Engineer: The target is a PDZ domain-containing protein: PCPRLCHLRKLPNFTGYGFNLHAEKGKTGHYIGKVDIGSPAEFAGVKDGDRIVEVNGVNLCERTNKQVVERIKSDPNETIFLVVDPETD

The starting antibody Fv, numbered sequentially along each chain, is: VH: QVQLQESGAGLVKPSETLSLTCGVAGGSFSGYTYSWIRQPPGKGLEWIGEIDSTGSTKYNPSLKSRVTISVDTSKSQFSLKLSSVTAADTAVYYCARIKGEETPSRALAYWGQGTLVTVSS VL: DIQMTQSPSILSASVGDRVTITCRASQSIRNDLAWYQQKPGKAPTLVIYDADTLGSGVPSRFSGTESGTEFTLTISSLQPDDFATYYCQQGYRYPDTFGQGTKLEIK

Computed backbone of the complex, before any changes:
Amino acid sequence: PCPRLCHLRKLPNFTGYGFNLHAEKGKTGHYIGKVDIGSPAEFAGVKDGDRIVEVNGVNLCERTNKQVVERIKSDPNETIFLVVDPETD
Amino acid sequence: QVQLQESGAGLVKPSETLSLTCGVAGGSFSGYTYSWIRQPPGKGLEWIGEIDSTGSTKYNPSLKSRVTISVDTSKSQFSLKLSSVTAADTAVYYCARIKGEETPSRALAYWGQGTLVTVSS
Amino acid sequence: DIQMTQSPSILSASVGDRVTITCRASQSIRNDLAWYQQKPGKAPTLVIYDADTLGSGVPSRFSGTESGTEFTLTISSLQPDDFATYYCQQGYRYPDTFGQGTKLEIK
Repeated sequence: PCPRLCHLRKLPNFTGYGFNLHAEKGKTGHYIGKVDIGSPAEFAGVKDGDRIVEVNGVNLCERTNKQVVERIKSDPNETIFLVVDPETD
Repeated sequence: QVQLQESGAGLVKPSETLSLTCGVAGGSFSGYTYSWIRQPPGKGLEWIGEIDSTGSTKYNPSLKSRVTISVDTSKSQFSLKLSSVTAADTAVYYCARIKGEETPSRALAYWGQGTLVTVSS
Repeated sequence: DIQMTQSPSILSASVGDRVTITCRASQSIRNDLAWYQQKPGKAPTLVIYDADTLGSGVPSRFSGTESGTEFTLTISSLQPDDFATYYCQQGYRYPDTFGQGTKLEIK
């Protein structure tokens, strides 16, 4: 009951998706940091501390933070995350 | 390119309220988080708090009882009020904006020039 | 609050030197670390974000690294424009906090 699909869609009066992305050098894993209230991330159900497993159906294993950002931006209007919350991870 | 500019009185009497406004020009105002940071003369930087375009705020707990940050989207402005000031509140006050959607980062890429506010009688 | 401790507090160096400034977080902050440069009388400017990514327009002689809770800013060959005070900042947990600063001055 832990993995979730979150569909983030850009909003007309909001720039970006409203979260920041965390990683650690030398370790696998990409995490959601702060999530802005009223943002596409919040509406999609993304929460502080979630680990992003997939972006747009592509597993993020051993990808660099820059590669993950590029995948998030591949469609300028939306992105789909598969996430796991911190307790499940 | 986005430009931020602080304005407000540079001299405030003890026990009164410090009030500053940051005007944002040269880009979209909505969809970003804006911050206030201060720097006492000769000292380091202190994060005061932030506000997003919906009006949601976060404040430094050390100042929370005295600080109010607000936004006026129709004027592309956000503001700082700090009540009950003392000499310890004398500082250069900066407004700033996060880097934005180019990367999902909250680092502060755009800063105003800063304005010195002196608390003195 | 997460404390950010910079070392050294003051660093004297000459044009052309390689210098390294260190910032240590009191707990894990992942890669949520920025470096800022500040010259006297001016606002800070972003140098590095996400621990190792150059800010817009920042010369390639600047670089950042991360190992656990220790972060470094390196300038590979100092230029006259690089003498300034440098601050690290974490954005991982509220309140955001800055290191106390490192003043890089001409020897």

Analyst: Every structure and every effect on binding here is computed, not measured.

Engineer: The first trial pairs VH Gly31Gln with VL Tyr92Asn. What happens?

Analyst: The glycine grazes target Asn13, Phe14 and Thr15, and the tyrosine rests against target His22. Predicted affinity is lower. No reliable pose emerges, though losing the ring contact may contribute. The start remains the incumbent.

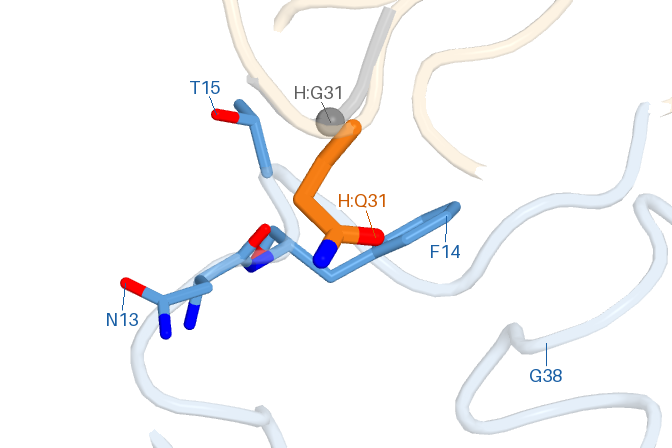
VH Gly31Gln overlaid on the earlier pose near target Asn13, Phe14 and Thr15, with the old residue gray, the new orange and the target blue. These views use one predicted model apiece and draw its polar contacts as dashes; the description keeps to bonds found in a majority of the models.

Engineer: What about VH Glu102Trp with VH Ser105His?

Analyst: The glutamate brushes target Val69 and Lys73, the serine target Asn20. The variant is predicted to bind far more weakly. Its placement is uncertain, but two bulky rings may crowd CDR-H3.

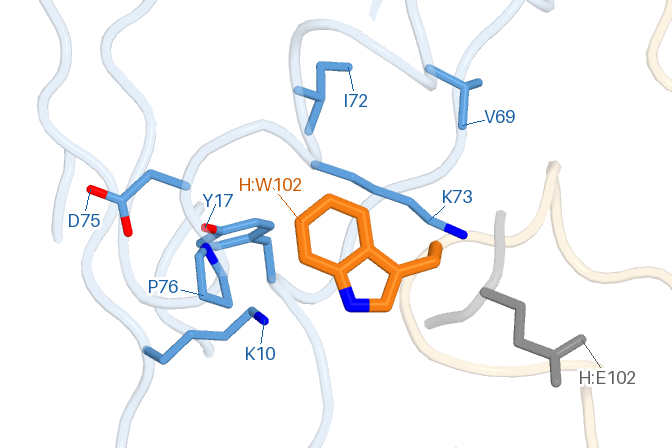
VH Glu102Trp overlaid on the earlier pose near target Val69 and Lys73.

Engineer: And VH Tyr32Asp with VH Pro104Phe?

Analyst: The tyrosine lies against target Thr15. The proline contacts target Phe19, Leu21 and Val69, with a backbone hydrogen bond to that leucine. Predicted affinity is much higher, making this the incumbent. The phenylalanine keeps the bond and meets target Tyr17, Phe19, Asn20, Val69, Ile72 and Lys73, while VH Glu101 gains hydrogen bonds to the target backbone. The aspartate has no lasting contact. The ring probably fills the hydrophobic groove between strand and helix, though neither replacement is tested alone.

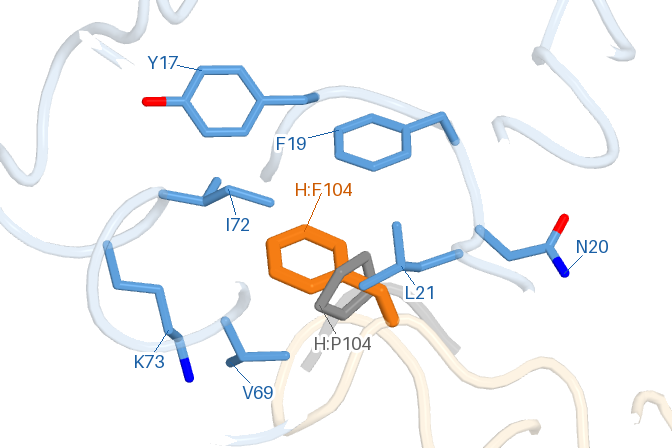
VH Pro104Phe among target Phe19, Leu21, Val69 and Ile72.

Engineer: How do VH Ser30Thr and VH Ser53Asp fare?

Analyst: VH Ser30 hydrogen-bonds through its backbone to target Thr15; VH Ser53 has no stable partner. The pair is predicted to weaken binding. Threonine keeps the bond, and aspartate meets target Phe14, where a charge may pay for shedding water against a nonpolar ring.

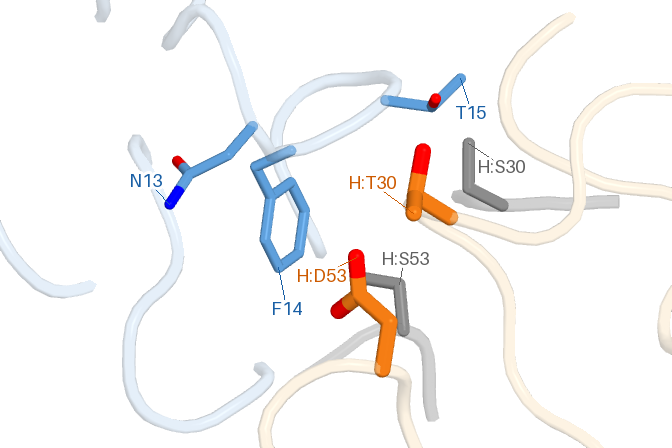
VH Ser30Thr and VH Ser53Asp beside target Phe14 and Thr15.

Engineer: Next, VH Phe104Ile with VL Gly91Leu?

Analyst: The phenylalanine occupies the groove, and the glycine's backbone hydrogen-bonds to target Lys34. This is predicted to bind much worse, with no dependable pose. Isoleucine may underfill the groove, or leucine may crowd the lysine.

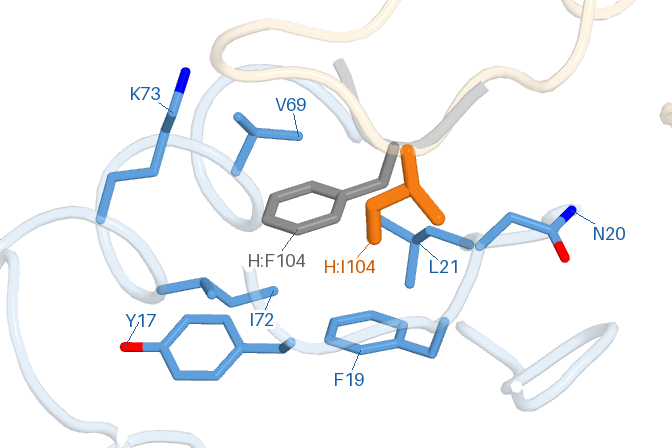
VH Phe104Ile overlaid on the earlier pose near target Phe19 and Ile72.

Engineer: What of VH Thr103His with VL Asn31Asp?

Analyst: The threonine skims target Val69. The asparagine contacts target His22 and hydrogen-bonds twice with the backbone of target Ala23. Predicted affinity is far lower, and the geometry is unresolved. Aspartate lacks asparagine's side-chain hydrogen bond donor, which might matter here.

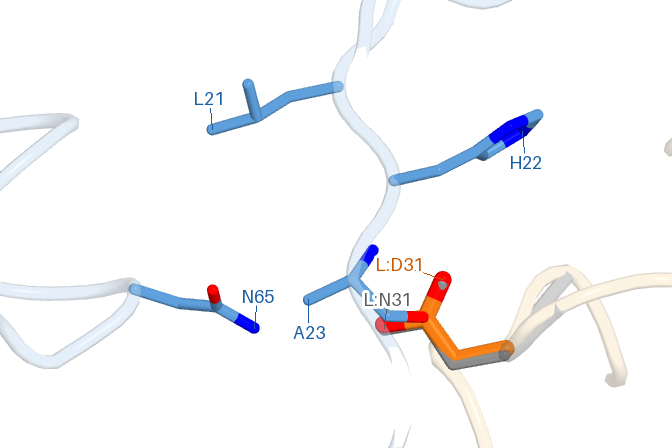
VL Asn31Asp overlaid on the earlier pose near target His22 and Ala23.

Engineer: And VH Glu102Ser with VH Phe104Tyr?

Analyst: The glutamate's backbone now bonds to target Lys73, beside the phenylalanine in the groove. These replacements are predicted to weaken binding greatly. The pose is unreliable, but tyrosine's hydroxyl may be unwelcome among nonpolar side chains.

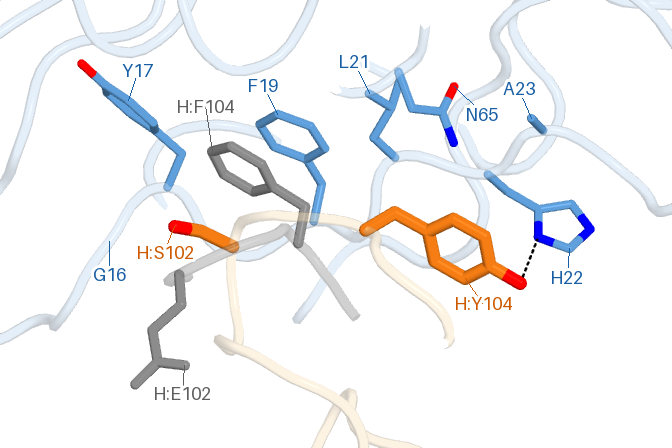
VH Phe104Tyr and VH Glu102Ser with target Tyr17, Phe19 and Leu21.

Engineer: Suppose VH Phe104Ile comes with VL Tyr92Arg?

Analyst: The old rings contact the groove and target His22, respectively. The variant is predicted to bind far more weakly. No trustworthy arrangement emerges; losing aromatic packing at both sites is a plausible cause.

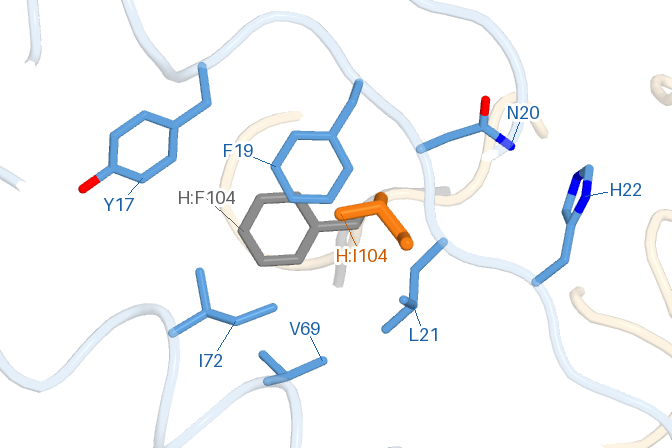
VH Phe104Ile overlaid on the earlier pose near target Phe19, Leu21 and Val69.

Engineer: What do VH Asp52Gly and VL Asn31Ile do?

Analyst: The aspartate sits near the like charge of target Asp36, and the asparagine holds target Ala23. Predicted affinity is much lower, with the new contacts uncertain. Losing the asparagine's side-chain hydrogen bond may outweigh any relief from repulsion.

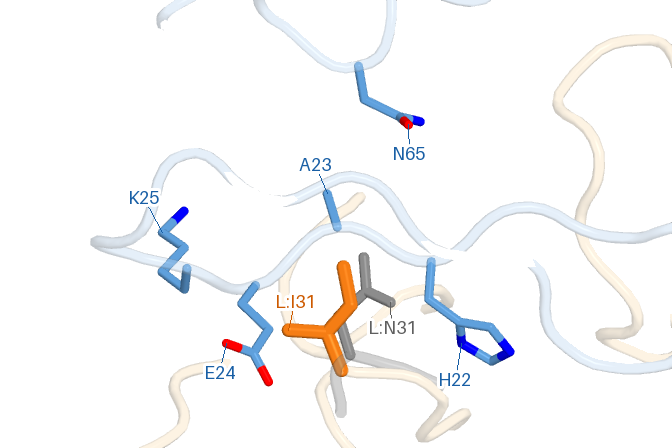
VL Asn31Ile with target His22, Ala23 and Glu24.

Engineer: How about VH Asp52Arg with VH Ser105Thr?

Analyst: The aspartate again faces target Asp36, while the serine has no persistent contact. This variant is predicted to bind more tightly and becomes the incumbent. Arginine lies against target Asp36 in a salt bridge, and threonine only grazes target Asn20. Turning repulsion into attraction is the likelier explanation, although the two changes are not separated.

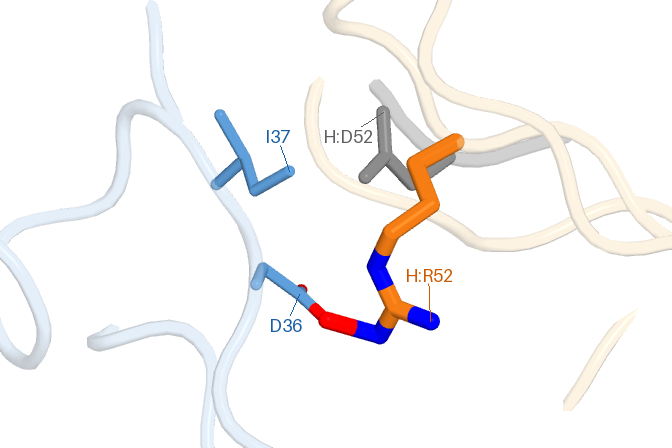
VH Asp52Arg beside target Asp36 and Ile37.

Engineer: Then VL Arg30Ile with VL Asn31Asp?

Analyst: The arginine lies across target His22, Glu24 and Tyr31, next to the asparagine on target Ala23. The pair is predicted to bind far worse, without a settled pose. Removing a positive charge and adding a negative one may be costly near target Glu24.

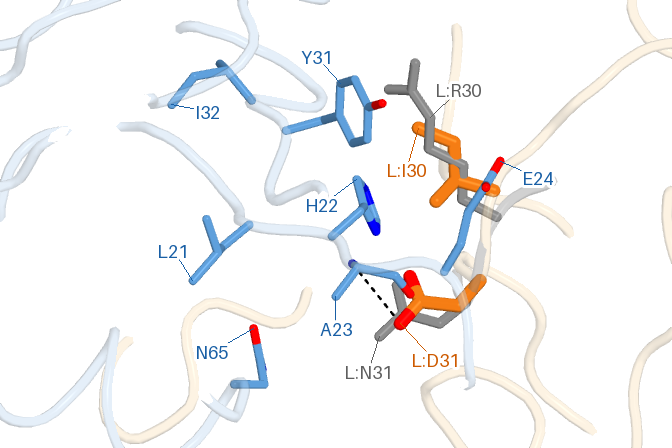
VL Arg30Ile and VL Asn31Asp with target His22, Ala23, Glu24 and Tyr31.

Engineer: And VH Glu102Leu with VL Gly91Asp?

Analyst: In this incumbent the glutamate forms a salt bridge with target Lys73, and the glycine bonds to target Lys34. Predicted affinity is sharply lower. The structure is uncertain, but leucine cannot keep the bridge, and aspartate may not fit where glycine does.

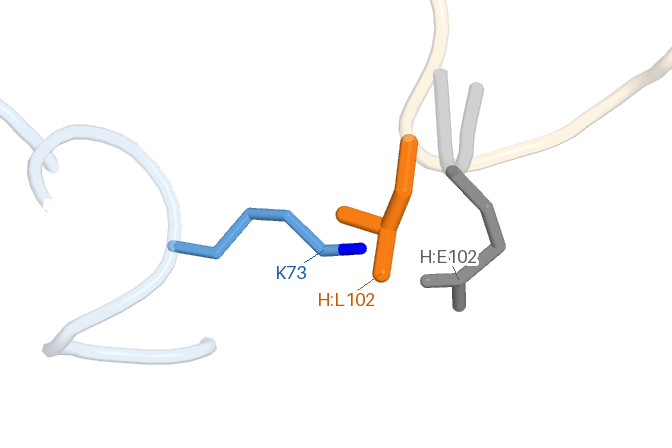
VH Glu102Leu overlaid on the earlier pose near target Lys73.

Engineer: What follows from VH Arg106Trp with VL Gly91Tyr?

Analyst: Both old residues contact target Lys34; the arginine also touches target Asn20 and pairs with target Asp36. The combination is predicted to weaken binding severely. With no reliable pose, crowding of the lysine by two large rings is only a guess.

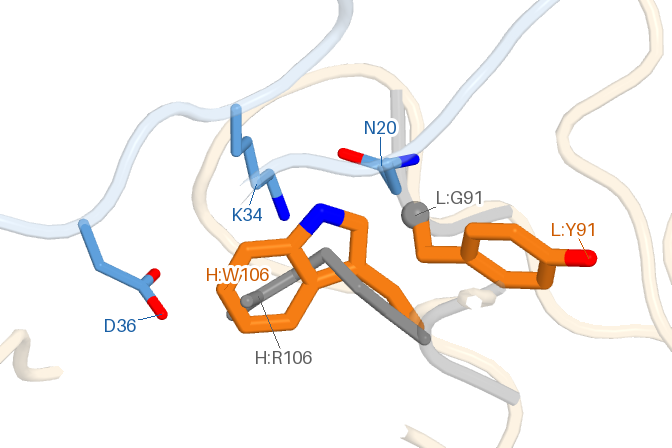
VH Arg106Trp and VL Gly91Tyr overlaid on the earlier pose near target Asn20, Lys34 and Asp36.

Engineer: What about VH Asp32Tyr with VL Arg93Ser?

Analyst: The aspartate has no stable partner, while the arginine forms a salt bridge with target Asp48. The pair is predicted to strengthen binding and joins the incumbent. The restored tyrosine rests on target Thr15, and serine brushes target Lys34. VH Phe104 adds packing against target Leu21, and VL Tyr92 a backbone bond to target Lys34. These gains may outweigh losing the arginine's bridge, another between VL Asp96 and target Lys34, and the VH Glu102 backbone bond.

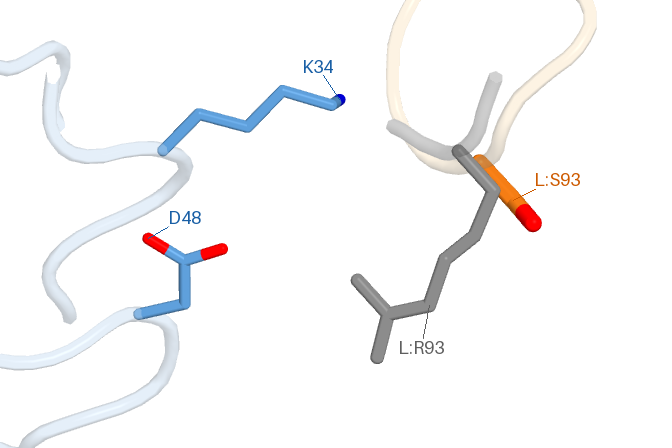
VL Arg93Ser with target Lys34 and Asp48.

Engineer: How do VL Arg30Phe and VL Gly91Tyr compare?

Analyst: The arginine spans target His22, Glu24 and Tyr31, and the glycine still bonds to target Lys34. Predicted affinity is far lower. Phenylalanine trades target Glu24 for Ala23, tyrosine finds no lasting contact, and VH Arg106 leaves target Lys34. Disrupted contacts around that lysine may be responsible, along with the lost positive charge.

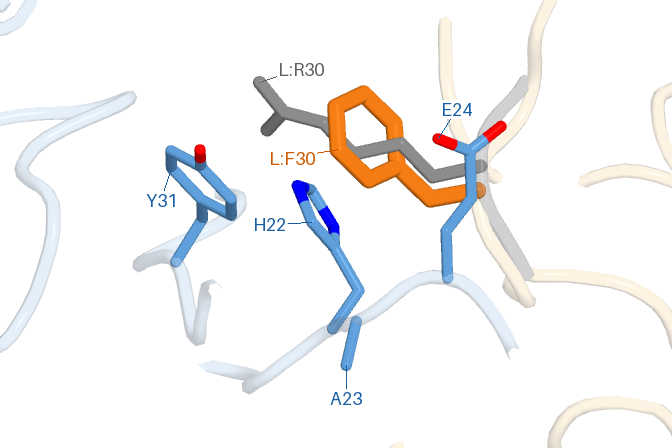
VL Arg30Phe with target His22, Ala23, Glu24 and Tyr31.

Engineer: And VH Thr54Ser with VL Asn31Thr?

Analyst: VH Thr54 touches target Phe14 and bonds to the backbone of target Ile37; the asparagine holds target Ala23. This is predicted to bind much more weakly. The new VL threonine keeps the asparagine's contacts, whereas serine merely skims target Ile37. VH Glu102 also swaps its salt bridge for a backbone bond. The losses suggest the VH replacement matters more, without isolating it.

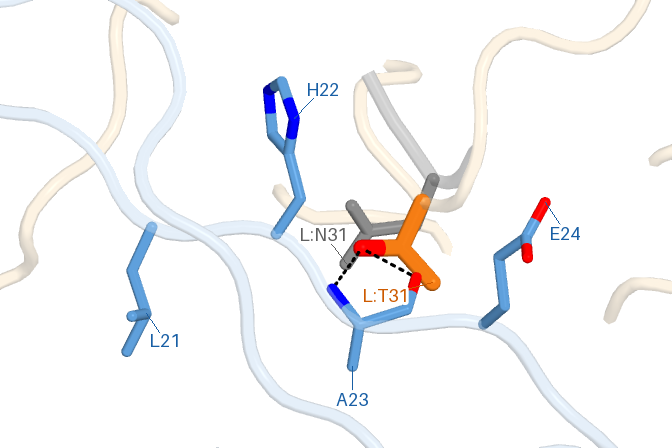
VL Asn31Thr beside target His22 and Ala23.

Engineer: What of VH Phe104Tyr with VL Asp32Arg?

Analyst: The phenylalanine sits in the groove, and the aspartate hydrogen-bonds to target His22. The variant is predicted to bind far worse. Its pose is unclear; a buried hydroxyl or the charge reversal beside the histidine could each hurt.

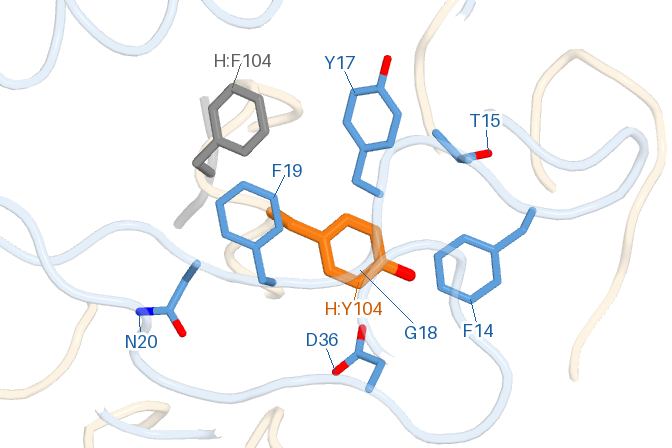
VH Phe104Tyr with target Tyr17, Phe19 and Asn20.

Engineer: Which design comes out best overall?

Analyst: The incumbent, carrying VH Asp52Arg, VH Pro104Phe, VH Ser105Thr and VL Arg93Ser, is predicted to bind much more tightly than the start: VH: QVQLQESGAGLVKPSETLSLTCGVAGGSFSGYTYSWIRQPPGKGLEWIGEIRSTGSTKYNPSLKSRVTISVDTSKSQFSLKLSSVTAADTAVYYCARIKGEETFTRALAYWGQGTLVTVSS VL: DIQMTQSPSILSASVGDRVTITCRASQSIRNDLAWYQQKPGKAPTLVIYDADTLGSGVPSRFSGTESGTEFTLTISSLQPDDFATYYCQQGYSYPDTFGQGTKLEIK

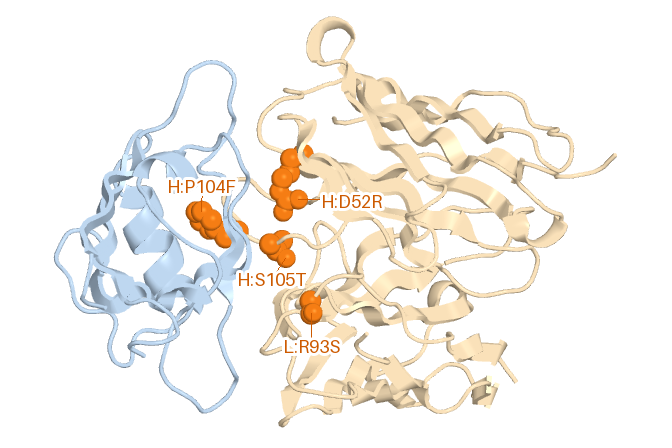
The final complex, with the target pale blue, the binder pale orange and side chains differing from the start as orange spheres.

Engineer: So what does this target want from a binder?

Analyst: The predictions favor phenylalanine at VH 104, filling the hydrophobic groove while its backbone pairs with target Leu21. They favor complementary charges around it: VH Arg52 at target Asp36, and VH Glu102 at target Lys73. VH Tyr32 and VH Thr54 cover target Thr15 and Phe14. VL Arg30, Asn31, Asp32 and Tyr92 supply packing and hydrogen bonds around target His22 and Ala23, while tiny VL Gly91 and long VH Arg106 flank target Lys34.

They disfavor isoleucine or tyrosine at VH 104, larger residues at VL 91, and replacing those polar CDR-L1 contacts. Not every salt bridge needs keeping, as the one to target Asp48 suggests. Because the replacements all come in pairs, each single-position preference remains an inference.